Side-chain swaps in a minibinder against ribosomal protein bS16

The target is small ribosomal subunit protein bS16 from Deinococcus radiodurans.

Target sequence: MVKIRLSRFGSAHNPHYRIVVADVRRPRDGGYIESLGHYDPRKTSENFLKIDVERANHWIAQGAQPTDTARRLLRSQGVKISKK

Starting binder sequence: SLNEYYKKYFLREAEKAGETPLELSNLALNAKTKKQVNELADKIVALLSTATEKERLFYAMLLDVIVMAEEIYGDEEEYDMQEVMRLWYEENQ

Folding the sequences together gives this model.
């Protein structure tokens, strides 16, 4: 029902992404429920990938299903979810 | 397709970003299975902590291609990554 996925917000020359909670019943270009963080390659080495671990854990506990790539990024930032 | 501009685009962008991006682009072009795509994604994520800004920009593009592949193929064993890269290129020109 609810997924965690990457959502693109940049252009080909300046790509950046949010990791978002979204309802699978909406089109892929529809809105999202909540942003959990970002992957912005142009930010500093300390800030280019940020995930709100508490909010991610909350949504996972509510049954949200990360896509495979989102799962990898979440785990890399300390979210405790199984490897798929 | 007779038009293979997408391959040239990915390889040129990778070459601008460095040797490792170029190696990963070739892995993407040759990937035919979900397992190979997962291995590629694992490599990219493991490299992020030491990546330069140029590499991070290029890896963002590859991750976007992988996400598109996951949306198209899901749990299928076979992934046509050249087709996904071509579709990505067409949507992003």
């Amino acid at each position: 029902m609810v997924k965690i996925r990457l959502s693109r917000f940049g252009s080909a020359h300046n790509p950046h992404y949010r990791i978002v909670v979204a309802d699978v019943r909406r089109p892929r270009d529809g809105g999202y429920i909540e942003s959990l963080g970002h992957y912005d390659p142009r930010k500093t080495s300390e800030n280019f990938l940020k995930i709100d671990v508490e909010r991610a854990n909350h949504w996972i506990a509510q049954g949200a299903q990360p896509t495979d790539t989102a799962r990898r990024l979440l785990r890399s930032q300390g979210v405790k979810i199984s490897k798929k | 397709s007779l038009n293979e501009y997408y391959k040239k685009y990915f390889l040129r962008e990778a070459e601008k970003a460095g040797e490792t991006p170029l190696e990963l682009s070739n892995l993407a072009l040759n990937a035919k299975t979900k397992k190979q795509v997962n291995e590629l994604a694992d490599k990219i994520v493991a490299l992020l902590s030491t990546a330069t800004e140029k590499e991070r920009l290029f890896y963002a593009m590859l991750l976007d291609v992988i996400v598109m592949a996951e949306e198209i193929y899901g749990d299928e064993e076979e992934y046509d990554m050249q087709e996904v890269m071509r579709l990505w290129y067409e949507e992003n020109q």

All structures and binding outcomes here are computer predictions, and none has been measured.

Round 1. Introduced into the starting design, Asn38Asp produces a predicted gain in binding. Asn38, on the binder's third helix, lies against target Arg72 and hydrogen-bonds to it. Aspartate keeps that shape but adds a negative charge, forming a salt bridge, and binder Glu70 now pairs with the same arginine. These attractions plausibly outweigh the new proximity of binder Asp38 and Asp75 to the target's negative Asp68. This design becomes the baseline, the best so far, on which the next swaps are made.

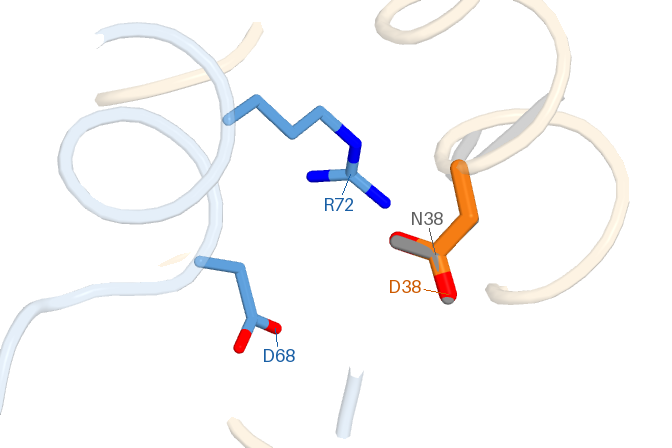
Asn38Asp beside target Asp68 and Arg72, with the old side chain gray, the new one orange and target residues blue. These views use one predicted model apiece and draw its polar contacts as dashes; only those that persist from model to model count as bonds in the text.

Round 2. Together, Ala41Gly, Asp64Glu and Glu78Asn are predicted to improve binding. On helix 3, glycine gives up most of alanine's contact with target Arg72. On helix 4, the longer Glu64 keeps the salt bridge to target Arg8 and a hydrogen bond to Tyr17, though a backbone hydrogen bond goes. Loop position 78 has no lasting contact before or after. The contacts do not explain the gain, and no single swap can take the credit. All three enter the baseline.

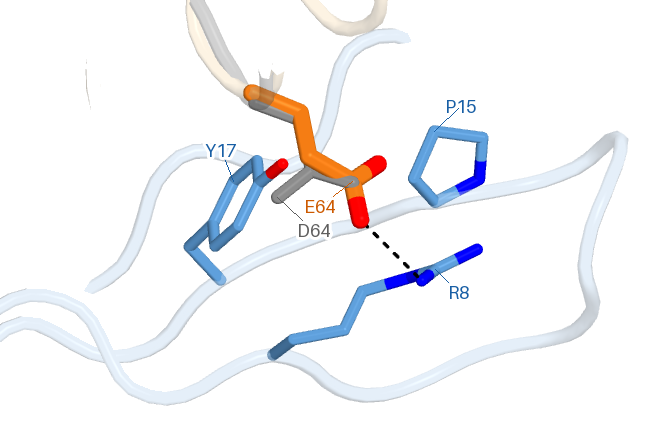
Asp64Glu with target Arg8, Pro15 and Tyr17.

Round 3. Ala60Gly gives what is probably a far better binder, according to the prediction. The alanine methyl on helix 4 rests against target Tyr39. Without it, position 60 makes a backbone hydrogen bond to target Tyr17, binder Leu57 reaches target Pro15 and Arg42, and binder Glu53 forms a salt bridge with Arg42. Glycine usually costs a helix some stability, but here it seems to let the helix settle closer to the target. The swap is carried forward.

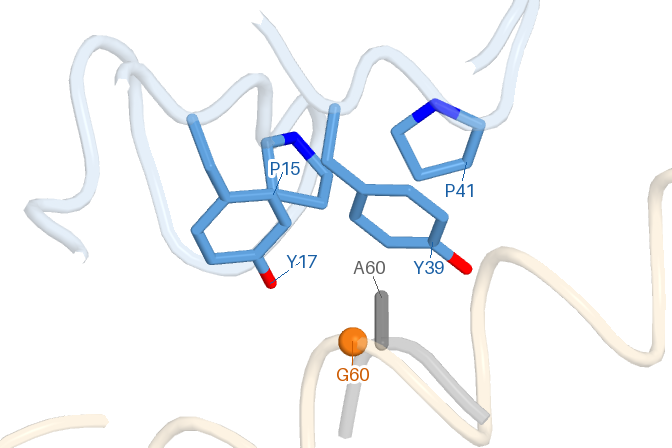
Ala60Gly among target Pro15, Tyr17, Tyr39 and Pro41.

Round 4. Modeling suggests that, with Arg56Val, the binder loses much of its affinity. From helix 4, Arg56 lies along target Pro41 and Phe48 and hydrogen-bonds to the backbone of Pro41 and Lys43. Valine keeps the nonpolar contacts but has no side-chain donors for those bonds, and the neighboring Glu53 loses target Arg42. The arginine appears to fasten this target loop. The baseline keeps Arg56.

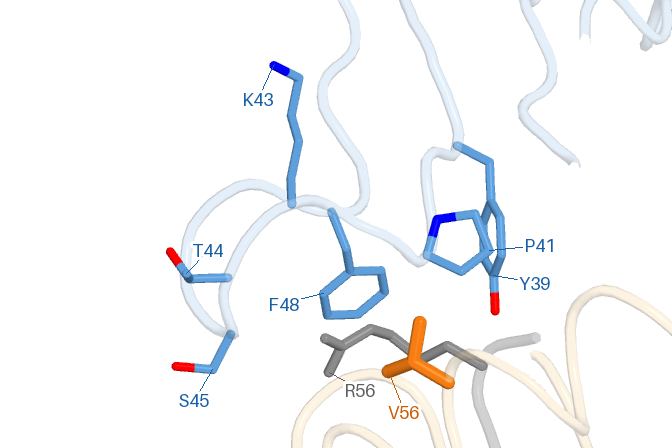
Arg56Val with target Tyr39, Pro41, Lys43 and Phe48.

Round 5. Placed in the baseline, Leu57Phe produces a predicted loss in binding. Phenylalanine touches the same target residues as leucine: Pro15, Pro41 and Arg42. However, binder Glu53, a turn away on helix 4, loses its salt bridge to Arg42, perhaps because the ring crowds the arginine. Leucine stays.

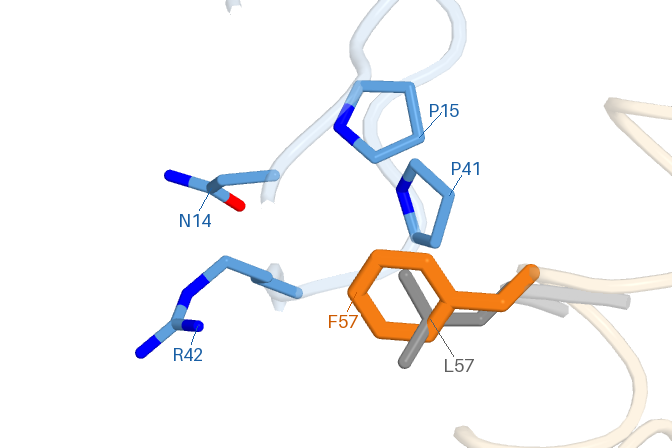
Leu57Phe with target Pro15, Pro41 and Arg42.

Round 6. Glu70Lys is predicted to weaken binding sharply. Glu70, on helix 4, hydrogen-bonds to both the backbone and side chain of target Thr69 and pairs with Arg72. Lysine gains a salt bridge to target Asp68, but abandons Thr69 and brings positive charge near Arg72, while binder Lys34 loses its own bridge to Asp68. Relieving one repulsion apparently cannot pay for dismantling this network. The swap is dropped.

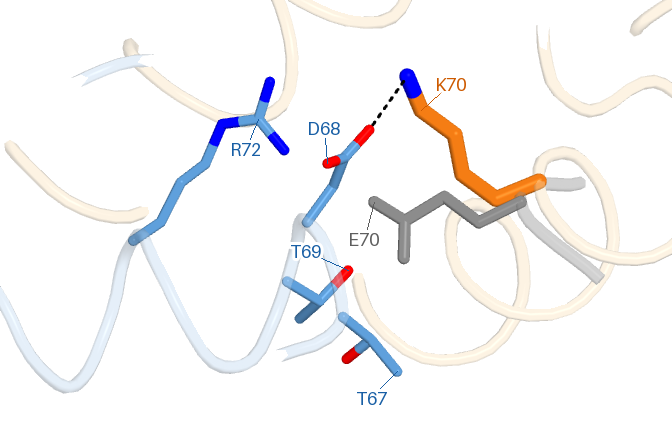
Glu70Lys with target Asp68, Thr69 and Arg72.

Round 7. Lys34His is probably a neutral change in the model. Lys34, on helix 3, forms a salt bridge with target Asp68 but also sits near the positive Lys84. Histidine hardly reaches Asp68 and avoids the repulsion. The two effects may cancel, or an exposed salt bridge may simply be worth little. The baseline is unchanged.

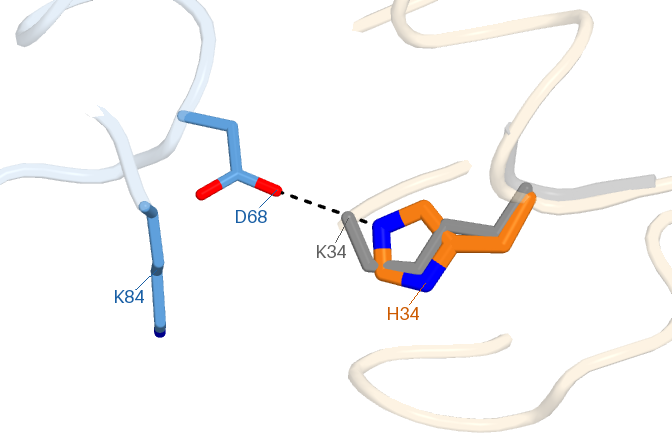
Lys34His with target Asp68 and Lys84.

Round 8. With Asp38Tyr, Glu64Leu and Glu70Asn, the modeled affinity falls steeply. The three original acids pair with target arginines, Glu64 with Arg8 and the others with Arg72, and every replacement is uncharged. Losing those attractions is a likely cause, but the model cannot place this binder reliably, so its new contacts are unknown. None of the swaps is kept.

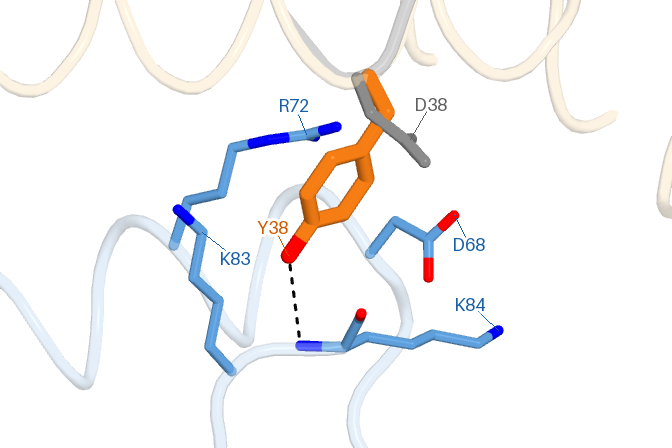
Asp38Tyr with target Asp68, Arg72, Lys83 and Lys84.

Round 9. Introduced into the baseline, Asp42Trp produces no net change in predicted binding. Asp42, on helix 3, forms a salt bridge with target Arg72. Tryptophan instead lies against Arg72, Arg75 and Lys83. Aromatic rings associate well with positive side chains, so one kind of contact may be replacing another of similar worth. Asp42 remains.

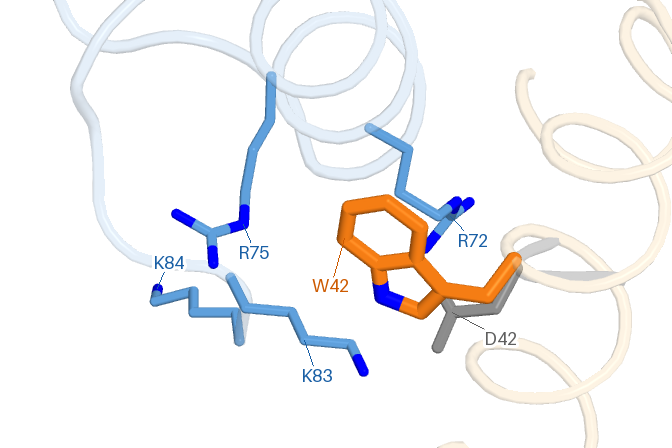
Asp42Trp with target Arg72, Arg75 and Lys83.

Round 10. Leu57Trp is expected to weaken binding greatly. Tryptophan still touches target Pro15 and Pro41 but loses leucine's contact with Arg42, and the bridge from binder Glu53 to Arg42 again disappears. Since the larger ring fares worse than phenylalanine, space here appears limited. The baseline keeps leucine.

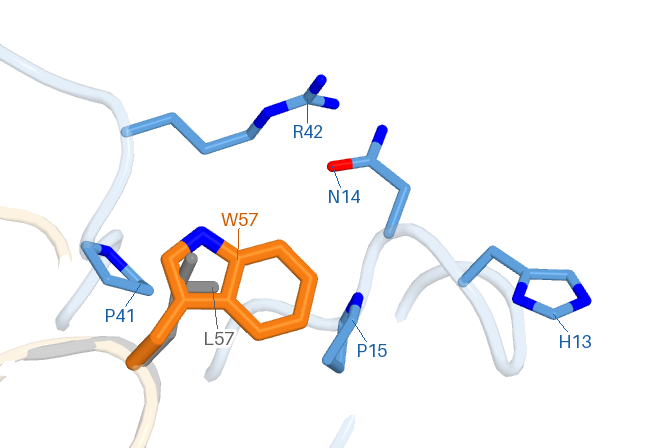
Leu57Trp with target Pro15, Pro41 and Arg42.

Round 11. Asp38Asn, Leu57Asp and Glu70Asp together yield a probably far worse binder in the prediction. The first undoes round 1, the second puts a charge where leucine meets target Pro15 and Pro41, and the third shortens the acid that reaches target Thr69 and Arg72. Each could hurt, but no dependable bound arrangement emerges and their effects cannot be separated. The set is discarded.

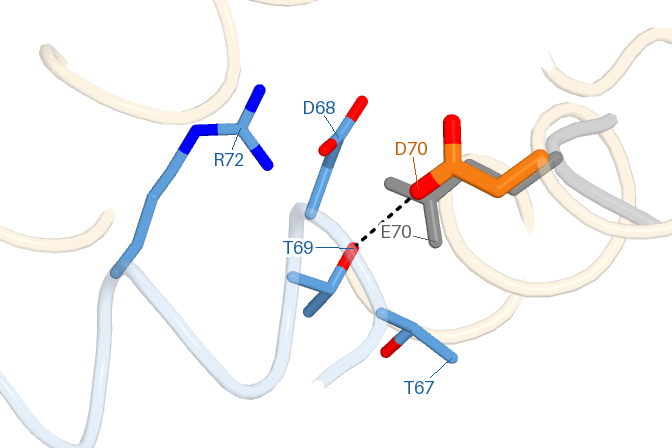
Glu70Asp with target Asp68, Thr69 and Arg72.

Round 12. Modeling suggests that, with Asp38Glu, Leu57Ile and Glu64Ser, the binder loses a great deal of affinity. Glu38 remains near target Asp68 but no longer bridges to Arg72. Isoleucine, branched closer to the backbone than leucine, retains only target Pro41. Ser64 hydrogen-bonds to target Arg8 and Tyr17 but cannot form a salt bridge. These conservative-looking or polar replacements each give something up, though their shares of the loss are unknown. The baseline stands.

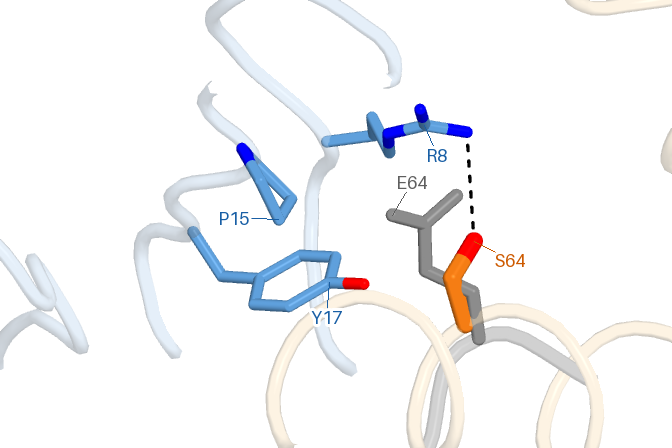
Glu64Ser with target Arg8, Pro15 and Tyr17.

Round 13. Made on the baseline, Val45Ala produces a loss in computed binding. Valine, on helix 3, fits against target Arg72 and Leu73, whereas alanine only grazes Arg72. Trimming the side chain probably leaves a gap in a useful nonpolar patch. Valine is retained.

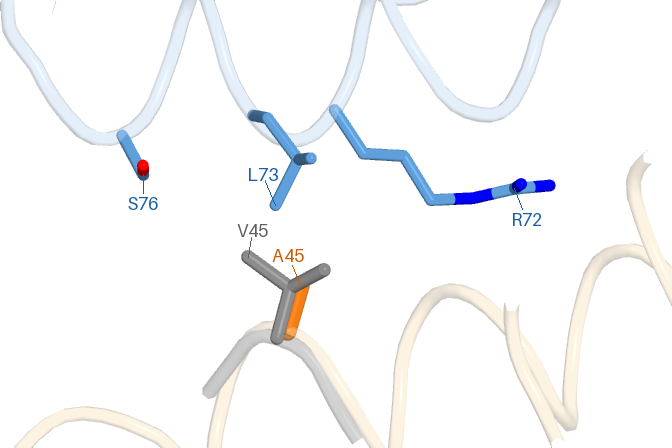
Val45Ala with target Arg72, Leu73 and Ser76.

Round 14. Lys34Arg, Val37Leu and Glu64Lys are jointly predicted to weaken binding severely. Arginine preserves the charge facing target Asp68, and leucine enlarges a helix 3 residue that just brushes target Arg72. Lysine reverses the charge that paired with target Arg8, making it the chemical suspect. That remains a guess, since the swaps come together and the complex is too uncertain to show contacts. All three are dropped.

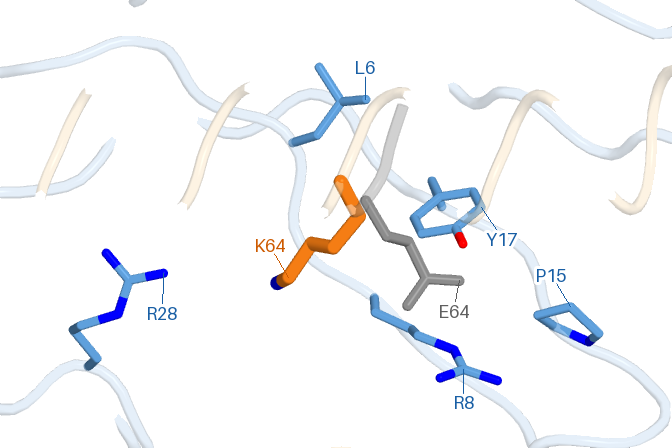
Glu64Lys with target Arg8, Pro15 and Tyr17.

Round 15. The prediction marks Asp38Gln as probably neutral. Glutamine gives up the salt bridge to target Arg72 but lies against that residue, keeps the backbone hydrogen bond, and replaces the repulsion from target Asp68 with a hydrogen bond. Despite round 1, then, a negative charge here seems dispensable if the side chain suits both neighbors. Asp38 stays in the baseline.

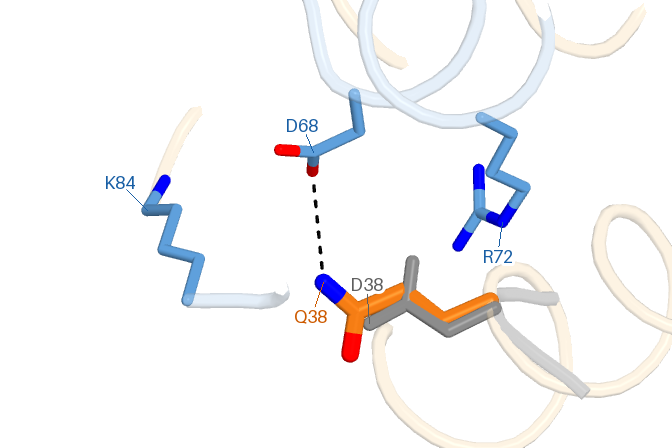
Asp38Gln with target Asp68, Arg72 and Lys84.

Round 16. Modeling suggests that Asn92Val costs the binder affinity. Asn92, on helix 5, hydrogen-bonds to target Arg8 and touches Ala12. Valine merely rests against Arg8, which suggests that this spot benefits from a polar partner for the arginine. The swap is not kept.

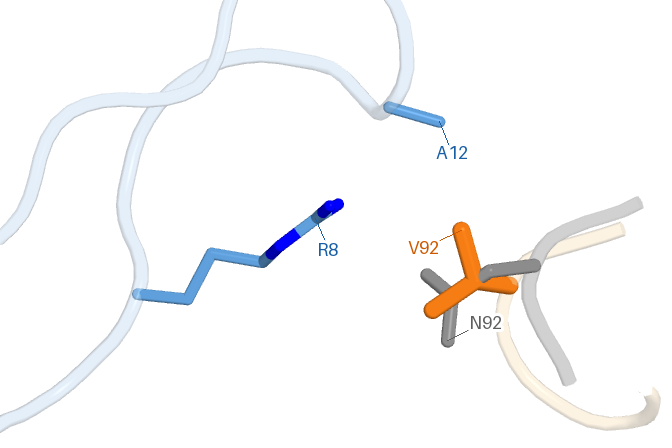
Asn92Val with target Arg8 and Ala12.

Round 17. Introduced together, Leu48Ile, Arg56Ser and Glu64Arg produce a large predicted loss in binding. On helix 3, Ile48 preserves leucine's contacts with target Tyr39 and Phe48. Ser56 hydrogen-bonds to target Tyr39 and Pro41 but loses Phe48 and the bond to the Lys43 backbone. Arg64 touches target Tyr17 without pairing with Arg8, and the Glu53–Arg42 and Asn92–Arg8 links between binder and target also go. The result agrees with round 4 without isolating any one swap. The baseline is unchanged.

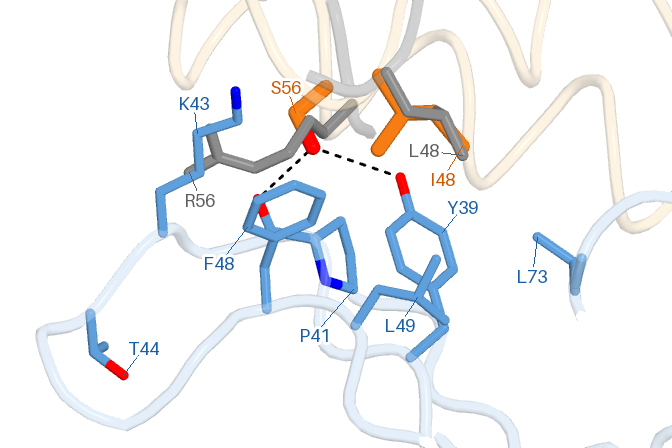
Arg56Ser and Leu48Ile with target Tyr39, Pro41, Lys43 and Phe48.

Round 18. Leu63Tyr is predicted to weaken binding. Leu63, on helix 4, touches target Leu6. Tyrosine leaves it to reach Tyr39, Thr69 and Leu73, hydrogen-bonding to Arg72 and the Thr69 backbone. Meanwhile binder Val45 loses target Leu73 and binder Leu48 loses target Tyr39. The ring seems to win its contacts by displacing well-fitted neighbors. Leucine stays.

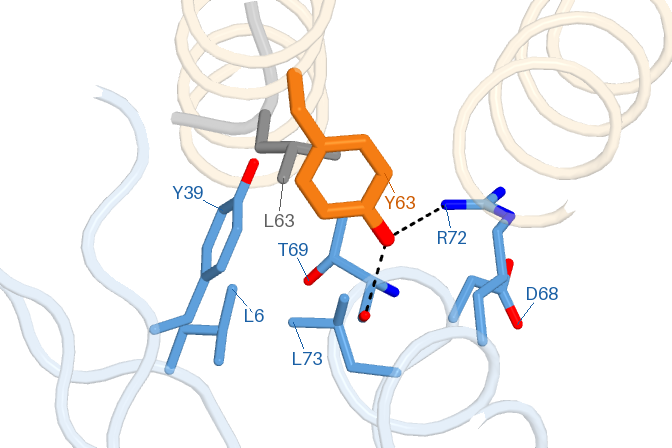
Leu63Tyr with target Leu6, Tyr39, Thr69, Arg72 and Leu73.

The best design overall is the baseline from round 3, which carries Asn38Asp, Ala41Gly, Ala60Gly, Asp64Glu and Glu78Asn. Its interface is modeled with confidence, and it is predicted to bind far better than the starting design.

Final binder sequence: SLNEYYKKYFLREAEKAGETPLELSNLALNAKTKKQVDELGDKIVALLSTATEKERLFYGMLLEVIVMAEEIYGDEENYDMQEVMRLWYEENQ

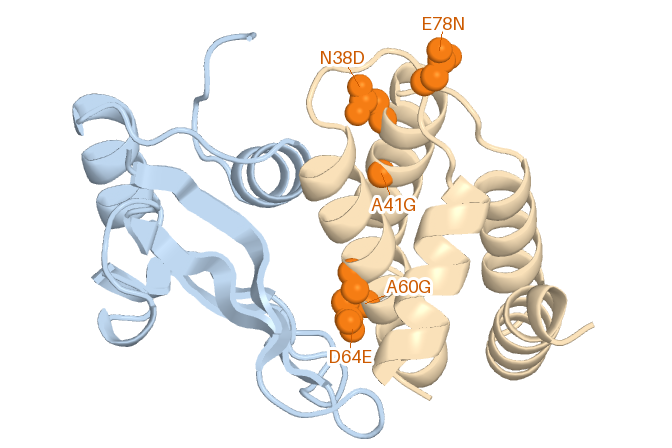
The final complex, with the target pale blue, the binder pale orange and side chains that differ from the start as orange spheres.

For this target, the predictions favor a closely fitted helix 4, supported by helix 3. On the binder, they favor glycine at 60 near target Tyr17, arginine at 56 to bond with the backbone of target Pro41 and Lys43, and glutamate at 70 for target Thr69 and Arg72. Moderately sized aliphatic side chains suit the nonpolar contacts: Val45 against target Leu73, Leu57 against Pro15 and Pro41, and Leu63 against Leu6. Target Arg8 is served by the binder's polar Asn92 and apparently by an acid at 64, although that position was only changed alongside others. Binder positions 34, 38 and 42 are more forgiving, accepting histidine, glutamine and tryptophan respectively.

The predictions disfavor aromatic rings at 57 or 63, a smaller side chain at 45, a short replacement for Arg56, valine at 92 and lysine at 70. They also caution against stripping several of the acids that face the target's arginines, and against disturbing the bridge from binder Glu53 to target Arg42, which is lost in several designs predicted to bind more weakly.